The binder covers a patch of β-strands and adjoining loops on the bacterial UPF0235 protein ENO80_14580, and also reaches a lysine on a helix. It is a 120-residue nanobody that meets this surface with all three CDRs and several framework residues.

Target sequence: MSQWYLKVRLTPRAGRNEVESWDGETLRVRVTAPPAEGQANKACRELLSKALDIPKSAIVLVQGAHSRDKVFRIEQGEPDIVGRFRRQ

Starting nanobody: QVQLVESGGGLVQPGGSLRLSCAASGFAISKYETSWVRQAPGEGFEWVSSISPSGRTADGDSAKGRFTTSRDDAKNTLYLQMSNLQPEDTGVYYCATVKGDSLWSPPVSWGQGTQVTVSS

Folding the sequences together gives this model.
């Protein structure tokens, strides 16, 4: 099994959708969607799918439904794929 | 030690109802956000709903209008009341919570799951 967990800090209402940076613990993600009605969460999951090249079906929110600090379970890939977003 | 045990699944006909339970031990369920997540046969996981420590719920698209998440702090138990069930709701239902501060892949406690089968 290649499951792992990803910590995300989500900024809603941003100027653009982007995976901003990885600090060794948390992936910073920005989405244009508002925080209301789970819109930012849906946008975050979709952006992660595209940015990490992982199907949406392999990404599930497990914590942080009402918080900017989130945990997703990832069913595919290796955790080190986020290293390409290191700030440097 | 942290443990989550789901129960209450079963076979129901379309349009039917079930109440799932998630009994927690080793921690107070009211202290952490806890989520319902499901997996259909051969599919990935789908987030169903969550409840915060304060009792505020959040529902995924599949749950809106049909499922209600609640918590009984005295019994240390989370519930999912499901109504108007359809074959697409068939799957294994888990509760999951993150307890503790891990650096980058935090430990997530999962139950063993409870099977829900909706079939005519």
């Amino acid at each position: 099994m290649s499951q792992w967990y990803l910590k995300v800090r989500l900024t809603p209402r941003a100027g653009r959708n982007e995976v901003e940076s990885w600090d060794g613990e948390t992936l910073r993600v920005r989405v244009t969607a508002p925080p209301a009605e789970g819109q930012a969460n849906k946008a975050c999951r979709e952006l992660l799918s595209k940015a990490l090249d992982i199907p949406k079906s392999a990404i599930v929110l497990v914590q942080g439904a009402h918080s900017r600090d989130k945990v997703f379970r990832i069913e595919q890939g290796e955790p080190d794929i986020v290293g390409r977003f290191r700030r440097q | 030690q942290v443990q989550l045990v789901e129960s209450g699944g079963g076979l129901v006909q379309p349009g039917g109802s079930l109440r799932l339970s998630c009994a927690a031990s080793g921690f107070a369920i009211s202290k952490y956000e806890t989520s319902w997540v499901r997996q259909a046969p051969g599919e990935g996981f789908e987030w169903v709903s969550s409840i915060s420590p304060s009792g505020r719920t959040a529902d995924g698209d599949s749950a809106k209008g049909r499922f209600t998440t609640s918590r009984d702090d005295a019994k240390n138990t989370l519930y999912l009341q499901m109504s108007n069930l359809q074959p697409e709701d068939t799957g294994v239902y888990y509760c999951a919570t993150v307890k503790g501060d891990s650096l980058w892949s935090p430990p997530v406690s999962w139950g063993q799951g409870t099977q829900v089968t909706v079939s005519s």

All structures and binding effects here are computed estimates, untested by experiment. Each mutant is built on and compared with the baseline, the best design so far. Numbering is sequential along each chain and follows no antibody scheme.

## E33N

E33N seems to hurt predicted binding. In CDR1, Glu33 lies against target Gln63 and hydrogen-bonds to the backbone of Gly64 and Ala65. The mutant cannot be placed reliably on the target, perhaps because the shorter, neutral asparagine cannot keep those bonds.

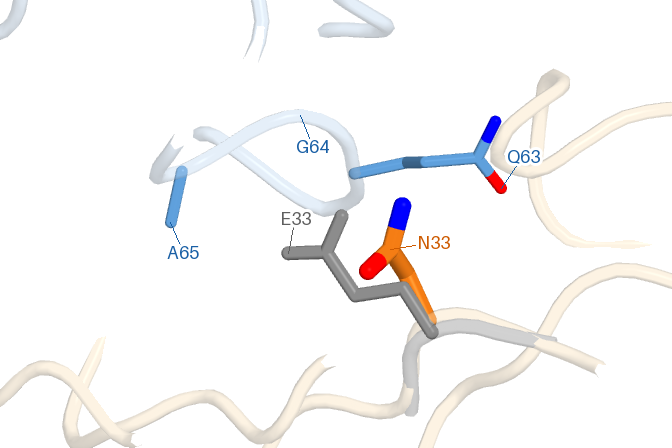
E33N overlaid on the baseline pose, with the old side chain gray, the new one orange, and target Gln63, Gly64 and Ala65 blue. These views use one predicted model apiece and draw its polar contacts as dashes; the text counts only contacts that most of the models share.

## S35F

The S35F mutant shows reduced binding in the model. Ser35 of CDR1 hydrogen-bonds to the backbone of target Val62. Phenylalanine lacks the hydroxyl and is much bulkier, which may explain why no dependable binding pose emerges.

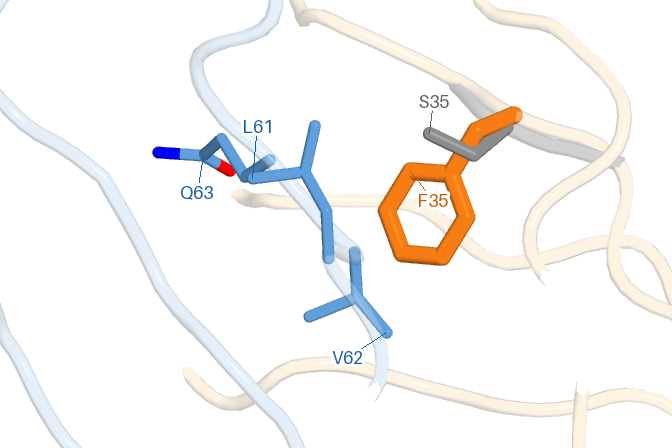
S35F overlaid on the baseline pose, beside target Leu61, Val62 and Gln63.

## L103H and S105L

With L103H and S105L in CDR3, the nanobody is predicted to bind less readily. Leu103 only grazes target Lys7 and Glu25, while Ser105 hydrogen-bonds to the backbone of target Tyr5. The mutant's placement is uncertain. Losing the serine hydroxyl could matter, but the two effects cannot be separated.

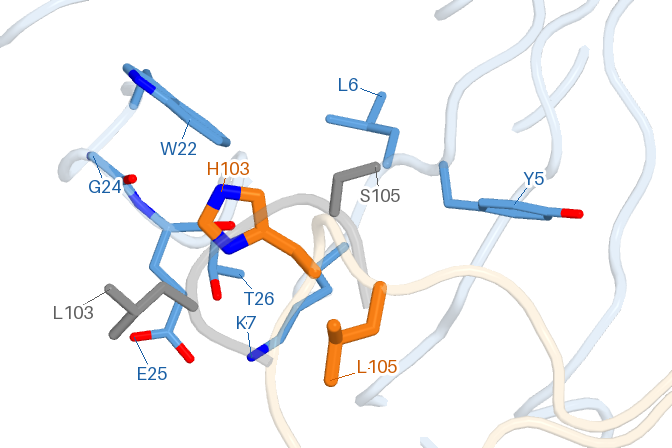
L103H and S105L overlaid on the baseline pose, near target Tyr5, Lys7, Trp22 and Glu25.

## W104P

Computed binding improves after W104P, and the mutation is kept. Trp104 in CDR3 rests against target Trp22, Glu25 and Pro79, whereas proline makes no lasting contact. Its neighbors engage instead: Asp101 gains a backbone hydrogen bond to target Lys7, and Leu103 settles against target Glu25. Proline restricts the backbone and may favor a loop shape worth more than the tryptophan's packing.

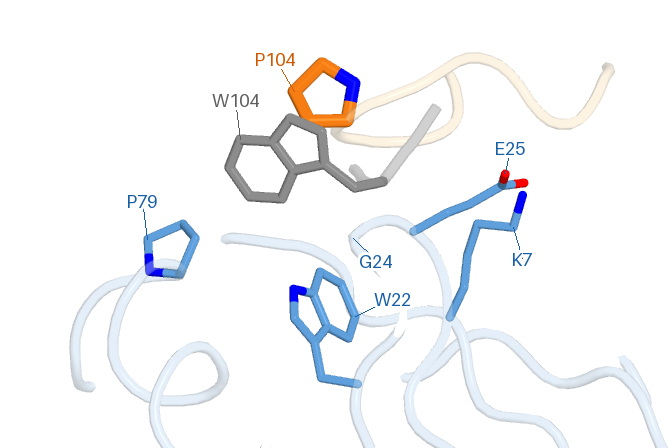
W104P with target Lys7, Trp22, Glu25 and Pro79.

## L103G

For L103G, the prediction is better binding, and this becomes the baseline. Leucine's contact with target Glu25 gives way to a backbone hydrogen bond between Gly103 and target Lys7, although framework Phe45 loses contact with target Arg73. Glycine's flexibility plausibly lets the main chain turn toward the lysine.

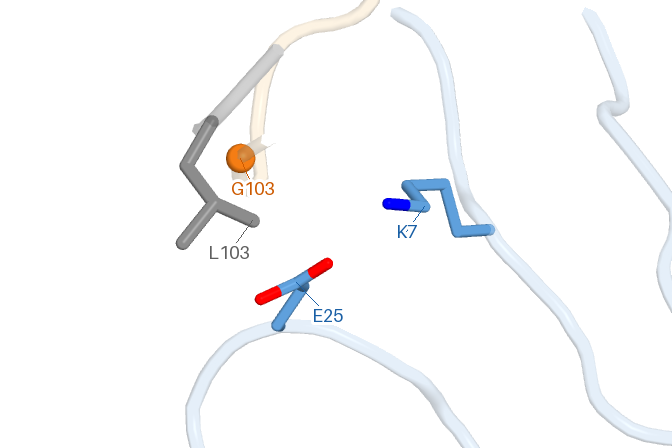
L103G with target Lys7 and Glu25.

## T34V

Modeled binding moves upward after T34V, which is carried forward. Neither residue at this CDR1 position holds a contact with the target. Elsewhere, binder Phe45 regains target Arg73, while binder Val37 loses its packing against target Val60. Replacing a hydroxyl with a methyl may adjust the nanobody's own packing, but the contacts give no clear explanation.

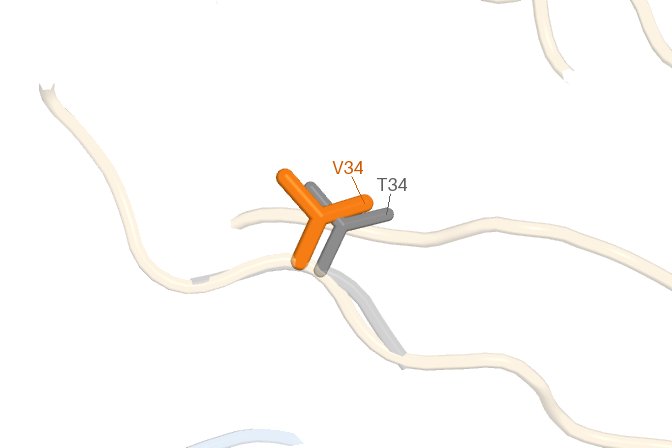
T34V, with no target residue close enough to draw.

## G103K

G103K appears to weaken binding in the model. Lys103 lies against target Glu25 and forms a salt bridge with it, but the backbone hydrogen bond to target Lys7 disappears. The charge pair, attractive as it looks, apparently does not make up for the backbone arrangement that glycine allows.

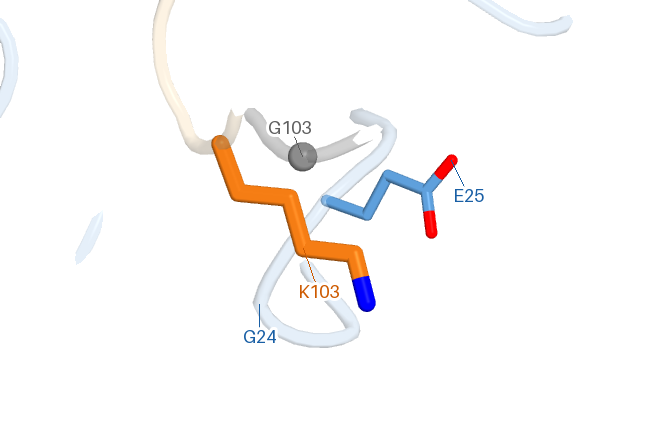
G103K with target Gly24 and Glu25.

## V98E

The V98E mutant shows greatly reduced predicted binding. Val98 in CDR3 nestles against target Gln63 and Val71, and with glutamate there is no trustworthy pose. A longer, charged side chain probably fits poorly beside the target's valine, where it would have to shed water.

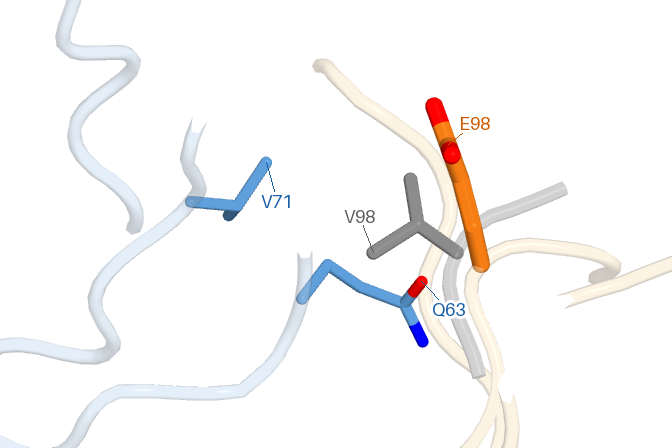
V98E with target Gln63 and Val71.

## A28T and D101M

Carrying A28T and D101M, the nanobody is expected to bind about as before, so neither is kept. Position 28 in CDR1 has no stable target contact with either residue. In CDR3, Met101 retains the backbone hydrogen bond to target Lys7 and adds packing against Lys7 and Val71. In this pairing, the extra contact brings no net gain.

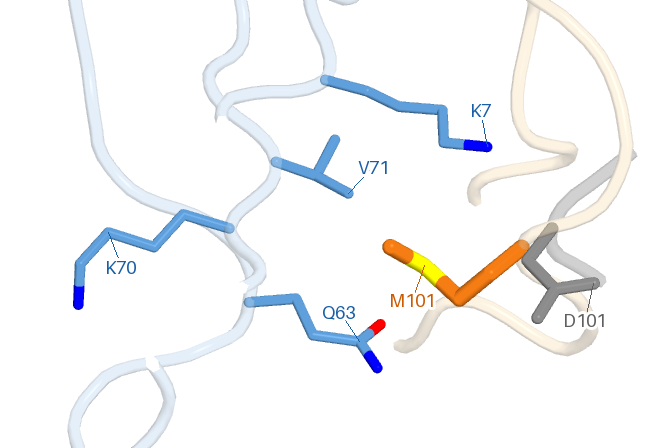
D101M with target Lys7, Gln63, Lys70 and Val71.

## S54G

Computed binding is essentially unchanged after S54G. Neither serine nor glycine at this CDR2 position engages the target consistently, which fits a neutral result. The baseline keeps Ser54.

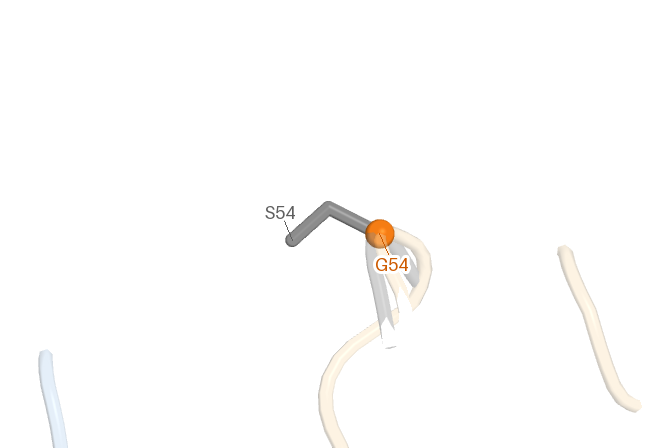
S54G, with no target residue near enough to show.

## G103L

For G103L, the prediction is much worse binding. Restoring leucine brings back the contact with target Glu25 and removes the backbone hydrogen bond to target Lys7. Both leucine and lysine make this trade and both trail glycine, suggesting that backbone geometry matters more here than reaching the glutamate.

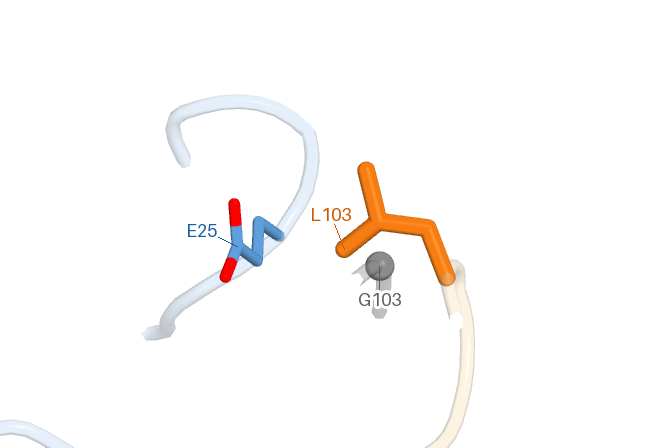
G103L with target Glu25.

## R56P

Modeled binding moves sharply downward after R56P. In the baseline, Arg56 of CDR2 lies against target His66 and hydrogen-bonds to it, while proline hardly reaches it. Proline may also distort the backbone next to binder Thr57, another partner of that histidine.

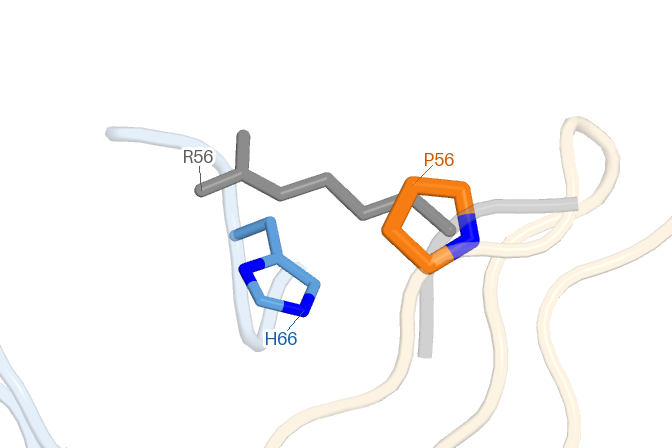
R56P with target His66.

## R56S and V98Q

Together, R56S and V98Q seem to hurt predicted binding badly. They replace the arginine that holds target His66 and the valine that sits against target Gln63 and Val71, leaving no convincing pose. Other single mutations at both positions are damaging, so either change could be responsible.

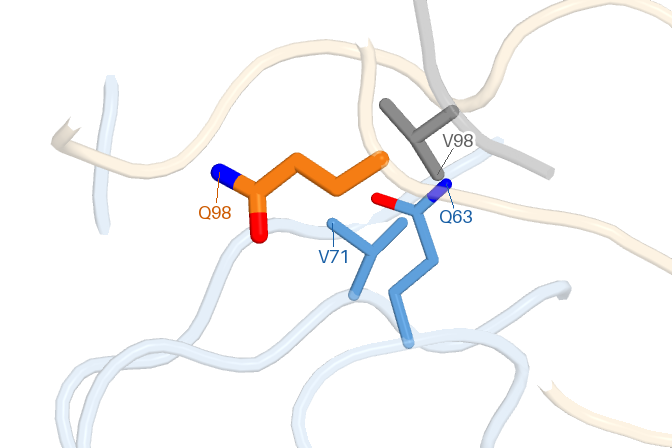
V98Q with target Gln63 and Val71.

## D101M and P107D

The mutant with D101M and P107D shows improved binding in the model, and both CDR3 mutations join the baseline. Met101 again keeps the backbone hydrogen bond to target Lys7 and lays its flexible, nonpolar side chain against Lys7 and Val71. Position 107 has no persistent target contact before or after, and framework Trp110 loses its packing against target Val62.

Since D101M with A28T is neutral, P107D may contribute, perhaps through loop shape. Neither mutation is tested alone, so the credit belongs to the pair.

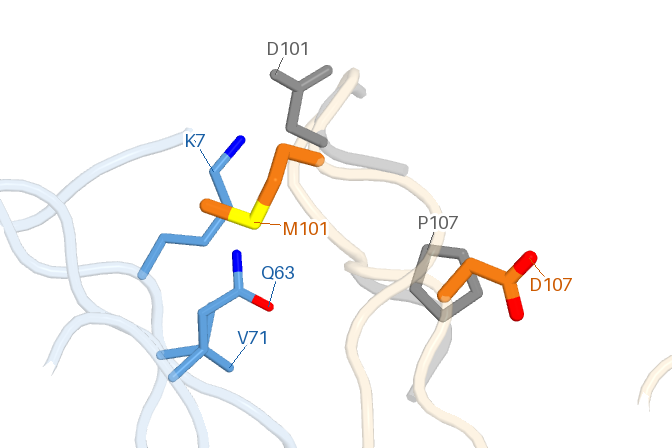
D101M and P107D with target Lys7, Gln63 and Val71.

## V98H

With V98H, the nanobody is predicted to bind far less readily. Histidine still contacts target Gln63 and Val71, and binder Trp110 recovers target Val62, but the backbone hydrogen bond from position 98 to Gln63 is lost. The larger, more polar ring may displace the main chain, consistent with a site suited to compact valine.

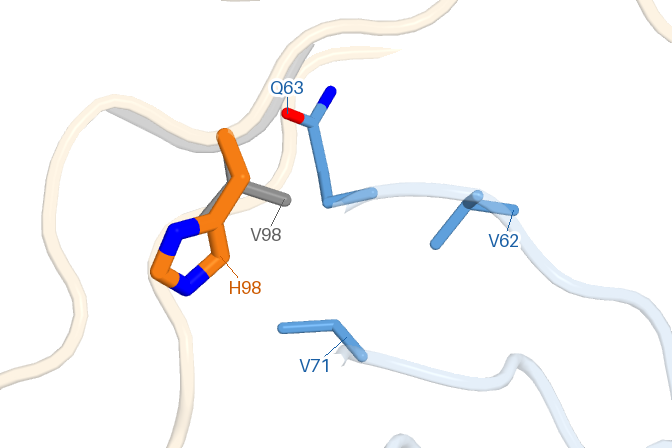
V98H with target Val62, Gln63 and Val71.

## T57V

Computed binding stays about level after T57V, and the baseline keeps Thr57. This CDR2 residue hydrogen-bonds to target His66 through its backbone. Valine, similar in shape, preserves that bond, so the threonine hydroxyl appears dispensable.

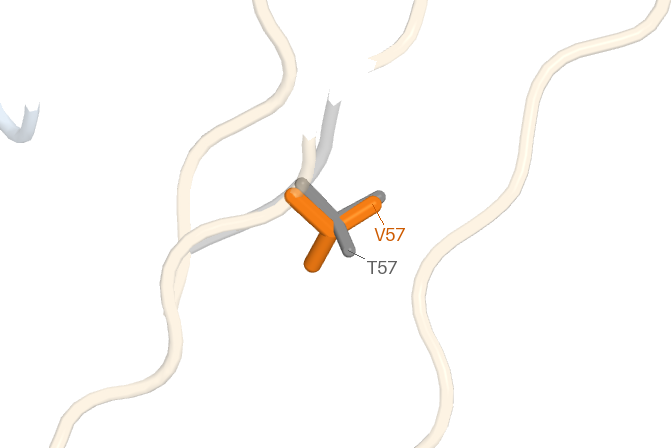
T57V, shown without any target residues.

## The resulting design and what the target favors

The best design carries T34V, D101M, L103G, W104P and P107D. It is predicted to bind far better than the starting nanobody, and its interface is modeled with confidence.

Final nanobody: QVQLVESGGGLVQPGGSLRLSCAASGFAISKYEVSWVRQAPGEGFEWVSSISPSGRTADGDSAKGRFTTSRDDAKNTLYLQMSNLQPEDTGVYYCATVKGMSGPSPDVSWGQGTQVTVSS

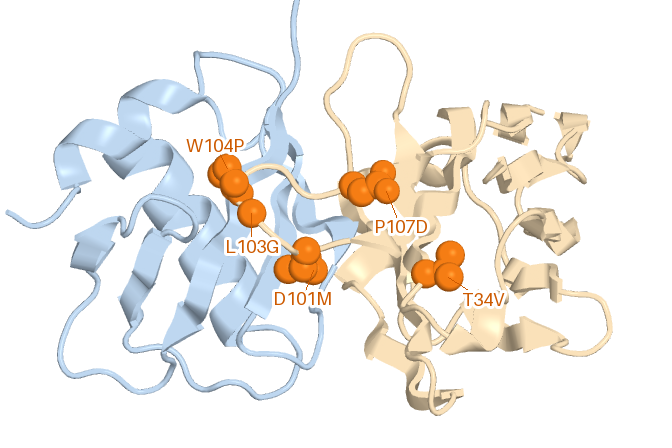
The final complex, with the target pale blue, the binder pale orange, and side chains that differ from the start as orange spheres.

The predictions favor a binder that hydrogen-bonds to the target backbone at Val62, Gly64 and Ala65, using a small Ser35 and a longer, acidic Glu33. They also favor compact, nonpolar Val98 against target Gln63 and Val71, and long Arg56 beside target His66, supported by Ala58 and the backbone of residue 57.

The framework supplies aromatic surface: Phe45 covers target Val60, Arg73 and Glu75, Trp47 covers target Leu61 and Ala65, and Trp110 meets target Tyr5 and Arg73. Binder Asp61 forms a salt bridge with target Lys42, and CDR3 residues Pro106 and Val108 rest against target Tyr5. No mutant tests these binder positions.

Elsewhere in CDR3, the modeled preference is for backbone hydrogen bonds to target Lys7 from positions 101 and 103, with glycine at 103, proline at 104, and Met101 together with Asp107. Valine is favored at 34 despite making no direct contact. The predictions argue against shortening Glu33 to asparagine, an aromatic ring at 35, proline at 56, larger polar or charged residues at 98, and giving up Gly103 for a side chain that reaches target Glu25.